User: What surface of the target does this antibody Fv cover? The target is a post-transcriptional regulator from Bacillales, or possibly one domain of it.

Target sequence: METDDRPMTEEEWVATIEYLCNSKAEEFHLFGYEHVSGEEIWLCVSEKYGKTGQPAKHQVVNDILSLKVTKFMNFMTLSAFKGTHF

Starting Fv: VH: EVQLVESGGGLVQPGRSLRLSCTASGFTFSDHYMSWVRQAPGKGLEWVAEIGSKADNYHTEYAESVKGRFTISRDDSKSIVYLQMNSLRTEDTALYYCTRVGIMPTRKPYQMDYAMDVWGKGTTVTVSS VL: DIQMTQSPSSVSASVGDRVTITCRASQSIRSYLNWYQQKPGKAPKLLIYAADSLESGVPSRFSGSGSGTDFTLTISSLQPEDFASYFCQQMLSTPRTFGGGTKVEME

Folding the sequences together gives this model.
Amino acid sequence: METDDRPMTEEEWVATIEYLCNSKAEEFHLFGYEHVSGEEIWLCVSEKYGKTGQPAKHQVVNDILSLKVTKFMNFMTLSAFKGTHF
Amino acid sequence: EVQLVESGGGLVQPGRSLRLSCTASGFTFSDHYMSWVRQAPGKGLEWVAEIGSKADNYHTEYAESVKGRFTISRDDSKSIVYLQMNSLRTEDTALYYCTRVGIMPTRKPYQMDYAMDVWGKGTTVTVSS
Amino acid sequence: DIQMTQSPSSVSASVGDRVTITCRASQSIRSYLNWYQQKPGKAPKLLIYAADSLESGVPSRFSGSGSGTDFTLTISSLQPEDFASYFCQQMLSTPRTFGGGTKVEME
């Protein structure tokens, strides 16, 4: 039995991302963006990783926590222009 | 414009060594995991080894069949990934592909999706008495 | 290690046929499944990632489905350029295990 401080399982990591993205979405709800979902937050945050390469886990956490509503709204505008909706 | 070119294959006797090279171009090499996949004549694909990006401190993983005999390494300044193959066996005979592990556009909530999105043409290693 | 069992090992089909290839993981891999096409003498080419997402430039007659342990690649109407071998691969964990492959050949 392993009871030490082993790295997160994928399930634990996905749950962490979901929690952070939902928390950020709720933050944006307070700014009046009431229909923002955690999934849309994730799509916004993760878009750059295909261009910048694989991030470390702490970078992913930081990217979610630091996301500004203006960047998110620009992402949503460009996504709507391209026909991508969530 | 994204390319991977393998070299260093050849015919060797069992117990000998070879070093494969894969030269990458057209993308930011240091940001990607790189991998080796082999295919024995007339057989399927077998994952051999991978090496992580600079951000993951170049973490390495190996198939059990090659662990202890093969070493994957990389030189980000030259955009080259290597496979040092020691103590070669006849069952190591294969076409060896270099692959890039791409971070794919996210389609699933809250996860990172990876795929071998770029492959080289391969270099042939034949291990025979 | 996660074992990937792919079936059938080969299929004979004609242009216009619907072809279905299945892949089963020995444990849940969620949606971490990729499909590759390999034509004779060529390197594999990514077709589908994340179980059901088409790579850029892949014709819409290709589709993927499944999650957990059971996955399917479907070619809705086989074209002459689709005679090839197809491989699934799990990407949840190392080793990055491939299925045994399915050769789609002309009847």

Advisor: It covers a helical face around target W42 and an adjoining loop bearing Q54 and P55. Heavy CDR-H3 supplies most of the contacts, while the light chain meets target E10. All structures and binding effects here are computed, not measured. Binder residues are labelled heavy or light, and numbering is sequential along each chain.

User: What do heavy G52Q and D56T do together?

Advisor: They are expected to enhance affinity greatly, and this variant becomes the incumbent, the design that subsequent mutations build on. Neither CDR-H2 position has a steady target contact beforehand. Afterwards heavy Q52 still has none, and heavy T56 only grazes target A56. The contacts do not explain the gain, and neither mutation can be credited alone.

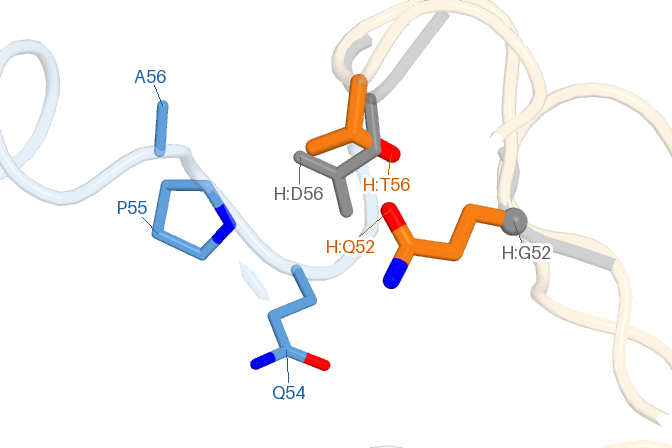
Heavy G52Q and D56T near target Q54, P55 and A56, with the old binder laid onto the new pose, old side chains gray, new ones orange and target residues blue. Here and below, any dashes link polar atoms that lie close in one sampled model; a bond that most other predictions lack is treated as absent in the text.

User: What about heavy P105L?

Advisor: It scores about level with the incumbent and is not kept. The proline has no steady contact, whereas leucine brushes target S46, E47 and G50, and heavy R107 gains a hydrogen bond to the backbone of target H85. These additions bring no clear predicted benefit.

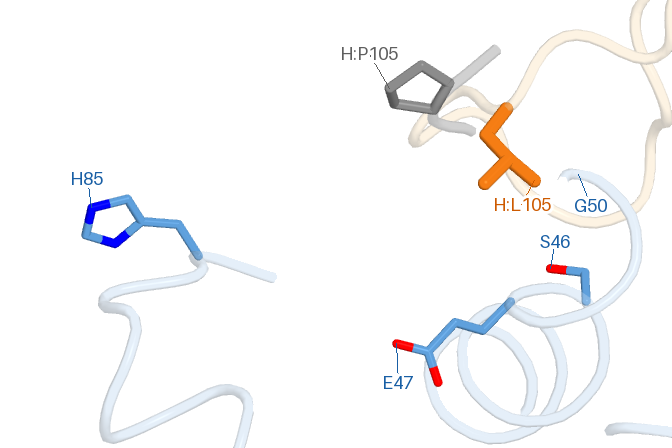
Heavy P105L with target S46, E47, G50 and H85.

User: How does heavy S53D fare?

Advisor: This variant scores far below the incumbent and is dropped. The serine makes no steady target contact, and with aspartate the complex cannot be modelled reliably, so contacts offer no explanation.

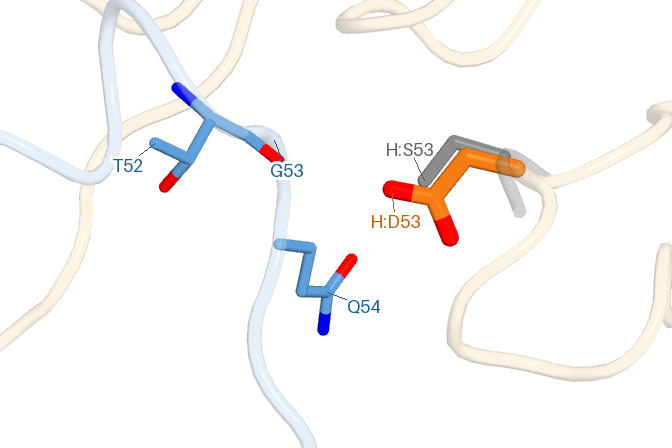
Heavy S53D, laid onto the earlier design's pose, near target T52, G53 and Q54.

User: And heavy H32F with M112L?

Advisor: The pair is expected to enhance affinity, and both mutations carry forward. Heavy F32 lightly touches target G50, where histidine had no steady contact. Heavy L112 sits against target W42, Y49 and P55, as methionine did. Leucine may suit this hydrophobic patch while being less flexible, but the two mutations' effects cannot be separated.

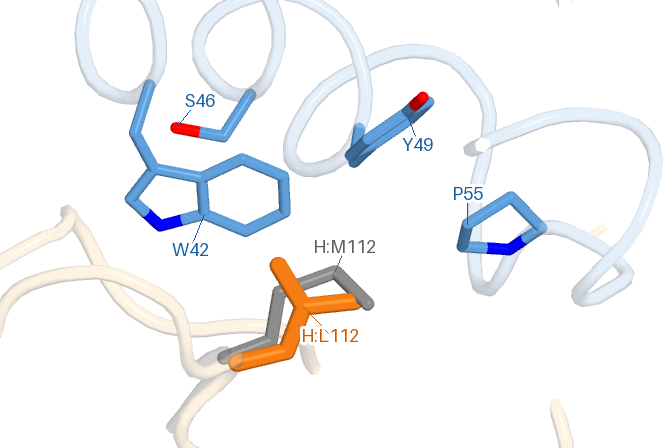
Heavy M112L with target W42, S46, Y49 and P55.

User: What happens with heavy Y33N?

Advisor: It scores above the incumbent and replaces it. In CDR-H1, the tyrosine rests against target Q54, whereas asparagine hydrogen-bonds to it. A small amide plausibly makes a better partner for that glutamine. Nearby, heavy T56 shifts from target A56 to Q54, and heavy D31 loses a backbone hydrogen bond with target Q54.

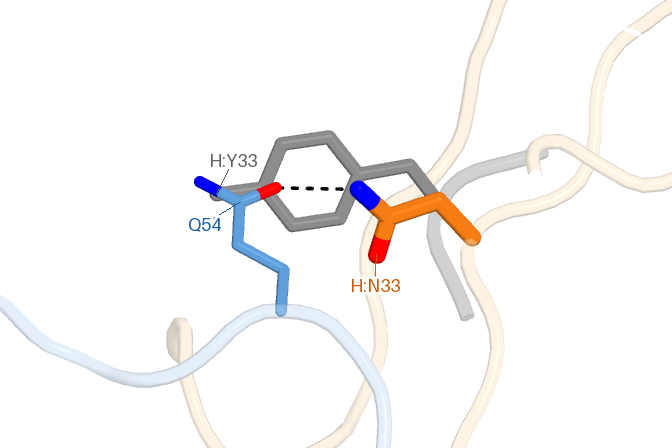
Heavy Y33N beside target Q54.

User: What does heavy S53R do?

Advisor: It is expected to reduce affinity, so serine stays. Serine only skims target Q54, while arginine lies against target G53 and Q54 and hydrogen-bonds to the backbone of T52 and Q54. Light R30 also reaches target V14. The added contacts do not explain the loss, though together with the aspartate result it suggests that this position tolerates larger, charged side chains poorly.

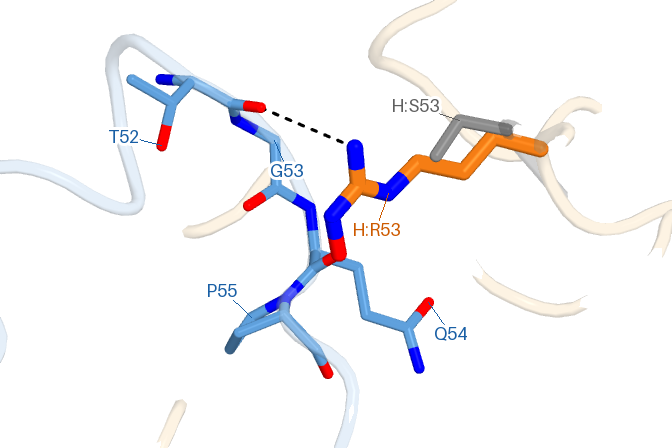
Heavy S53R with target T52, G53, Q54 and P55.

User: How about heavy Y110W with light Y32N?

Advisor: That combination scores far below the incumbent and is set aside. Heavy Y110 nestles among target I17, E18, C21, G38, E39 and W42, and hydrogen-bonds to the E39 backbone. Tryptophan keeps those neighbours and adds target V14, but lacks the bond. Light N32 gives up the tyrosine's packing and hydrogen bond with target E10, which light L92 also leaves. Target Q54 trades its bond with heavy N33 for bonds with heavy D31 and Y114. Either mutation could be responsible.

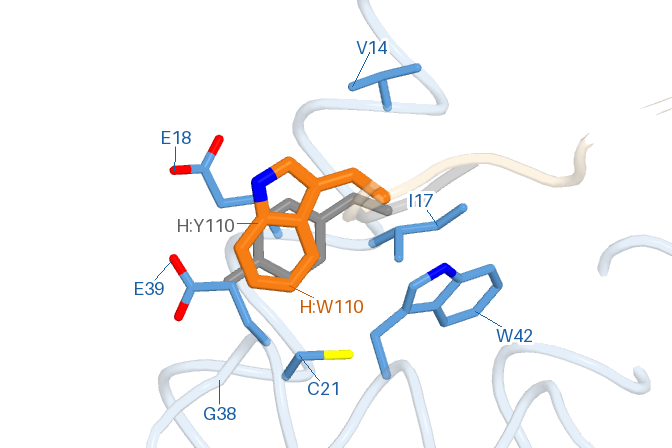
Heavy Y110W among target V14, I17, E18, C21, G38, E39 and W42.

User: What comes of heavy D31I and F32V?

Advisor: Predicted affinity is essentially unchanged, and the incumbent stands. Heavy I31 keeps the aspartate's contact with target T52 and adds G53, while heavy V32 loses the phenylalanine's faint touch on target G50 and K51. Light R30 picks up target V14. These positions seem tolerant, unless opposing effects cancel.

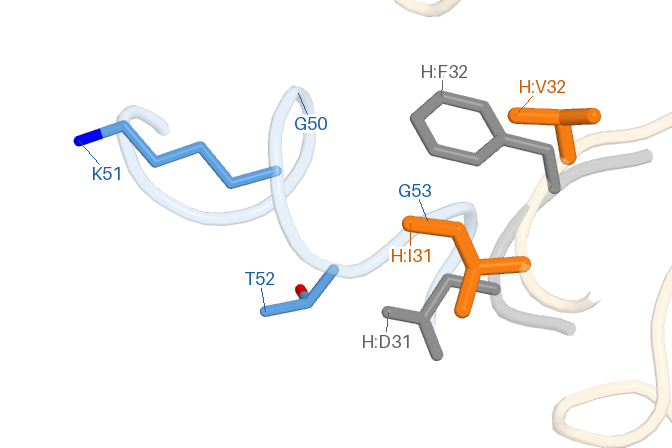
Heavy D31I and F32V with target G50, K51, T52 and G53.

User: And heavy D31G with L112F?

Advisor: These are expected to reduce affinity sharply, and neither is kept. Heavy G31 exchanges packing against target T52 for a backbone hydrogen bond with Q54. Heavy F112 retains leucine's partners and extends to target V60. Heavy F32 and A55 gain contacts on the target loop, but heavy N33 and T56 lose theirs with target Q54, and heavy Q111 loses its backbone hydrogen bond to target W42. The bulkier ring may shift the fit, although the flexible glycine could also contribute.

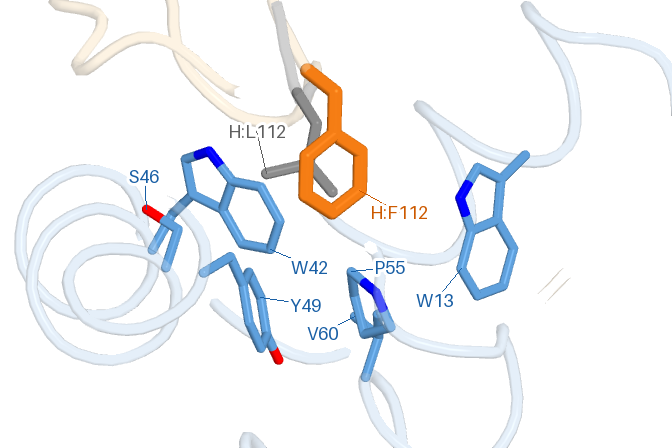
Heavy L112F with target W13, W42, S46, Y49, P55 and V60.

User: Where does heavy Q52L plus Q111L land?

Advisor: It scores far below the incumbent, which stays. Beforehand, heavy Q52 grazes target Q54 and the backbone of heavy Q111 bonds to target W42. The variant has no dependable predicted placement, so the loss cannot be traced to either leucine.

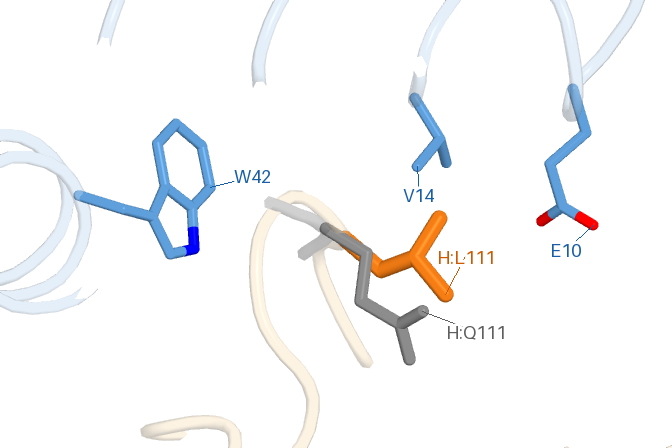
Heavy Q111L with target E10, V14 and W42.

User: What about heavy I103L with Y110R?

Advisor: The pair is expected to reduce affinity greatly and is discarded. In the incumbent, heavy I103 lies against target Y49, G50, G53 and Q54, while heavy Y110 spans two helices. The variant's binding geometry is too uncertain to read contacts from. Arginine might seem suited to target E18 and E39, but it lacks the ring that packs between them.

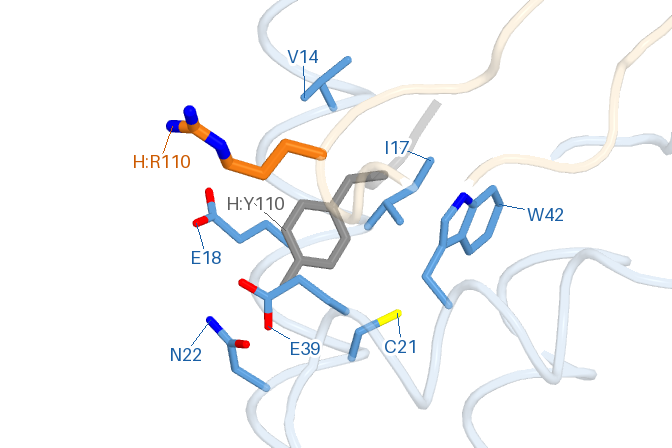
Heavy Y110R with target V14, I17, E18, C21, N22, E39 and W42.

User: And if heavy Y110R is paired with heavy F32Y?

Advisor: This variant also scores far below the incumbent and is not adopted. No reliable pose shows what becomes of heavy F32's glancing contacts or heavy Y110's extensive ones. The shared arginine is the likelier cause, although neither variant isolates it.

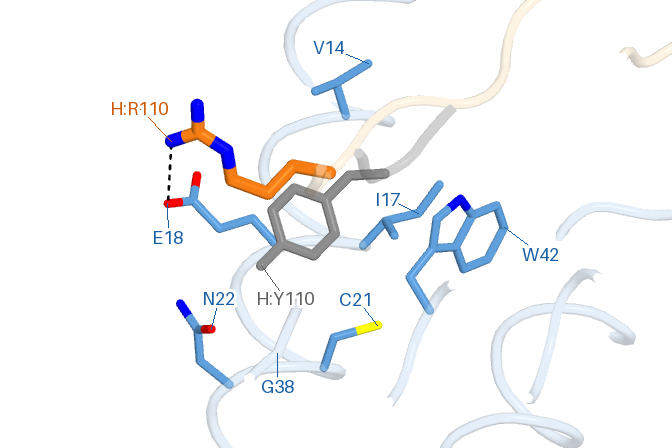
Heavy Y110R with target V14, I17, E18, C21, N22, G38 and W42.

User: What is the effect of heavy L112G alone?

Advisor: It is expected to reduce affinity steeply, so leucine remains. Glycine removes the side chain that meets target W42, Y49 and P55, and the complex can no longer be placed with confidence. As a single mutation, it supports the inference that this patch needs hydrophobic filling.

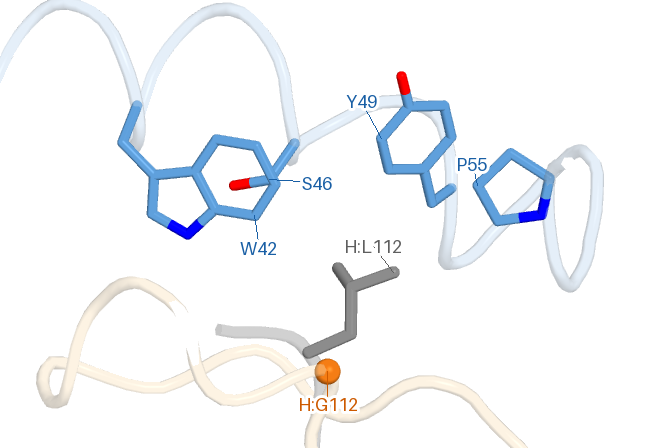
Heavy L112G, laid onto the earlier design's pose, with target W42, S46, Y49 and P55.

User: How do heavy I103L and Y110W do together?

Advisor: They score far below the incumbent and are left out. Heavy L103 holds target Y49 and G50 but loses G53 and Q54. Heavy W110 again adds target V14 and forfeits the bond to the E39 backbone. Elsewhere, heavy D31 moves from target T52 to K51, heavy T56 gains target P55, and heavy Y114 bonds to the target Q54 backbone. Both isoleucine's shape and tyrosine's hydroxyl may matter.

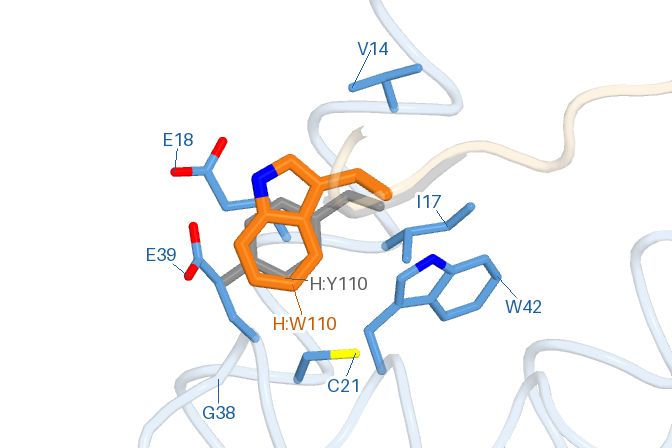
Heavy Y110W beside target V14, I17, E18, C21, G38, E39 and W42.

User: What about heavy Y114T with light Y32R?

Advisor: This pairing is expected to reduce affinity, and the incumbent holds. Heavy Y114 leans on target Q54, which threonine scarcely reaches, and heavy N33 and T56 lose their contacts there too. Light R32 replaces tyrosine's packing and hydrogen bond with a salt bridge to target E10. That charge pair apparently fails to offset the losses, though its own effect is unresolved.

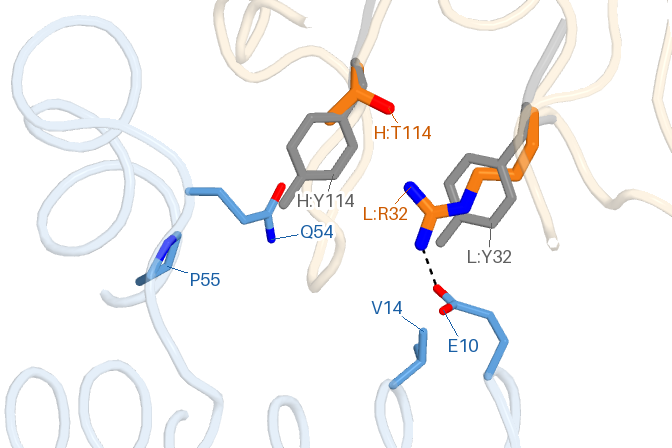
Light Y32R and heavy Y114T with target E10, V14, Q54 and P55.

User: Which design is best overall?

Advisor: The variant carrying heavy H32F, Y33N, G52Q, D56T and M112L scores far above the start, and its interface is confidently predicted.

Its sequence: VH: EVQLVESGGGLVQPGRSLRLSCTASGFTFSDFNMSWVRQAPGKGLEWVAEIQSKATNYHTEYAESVKGRFTISRDDSKSIVYLQMNSLRTEDTALYYCTRVGIMPTRKPYQLDYAMDVWGKGTTVTVSS VL: DIQMTQSPSSVSASVGDRVTITCRASQSIRSYLNWYQQKPGKAPKLLIYAADSLESGVPSRFSGSGSGTDFTLTISSLQPEDFASYFCQQMLSTPRTFGGGTKVEME

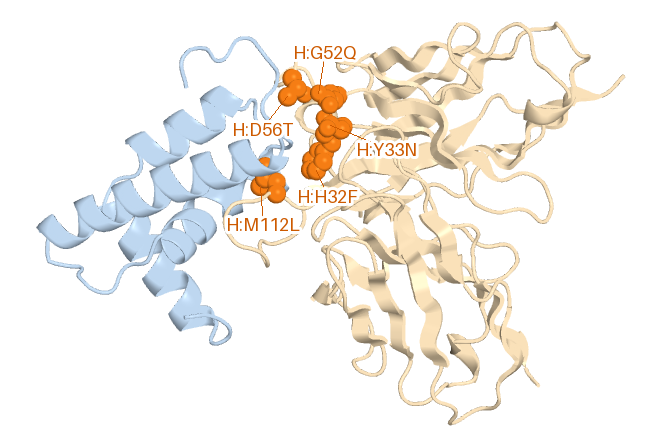
The whole final complex, with the target pale blue, the binder pale orange and side chains that differ from the start as orange spheres.

User: What does this target want from a binder?

Advisor: The predictions favor a medium-sized hydrophobic side chain at heavy 112, such as leucine, against target W42, Y49 and P55. Around target Q54, they favor a hydrogen-bonding asparagine at heavy 33, with a small serine at heavy 53. Evidence from paired mutations supports heavy Q52 and T56, isoleucine at heavy 103, and tyrosines at heavy 110 between the helices, heavy 114 against target Q54 and light 32 against target E10. Heavy 31, 32 and 105 appear more permissive.

The predictions argue against aspartate or arginine at heavy 53 and glycine at heavy 112 and, less directly, against phenylalanine at heavy 112 and tryptophan or arginine at heavy 110. They favor side chains matched to each site in size and hydrogen bonding over those that simply touch more of the target.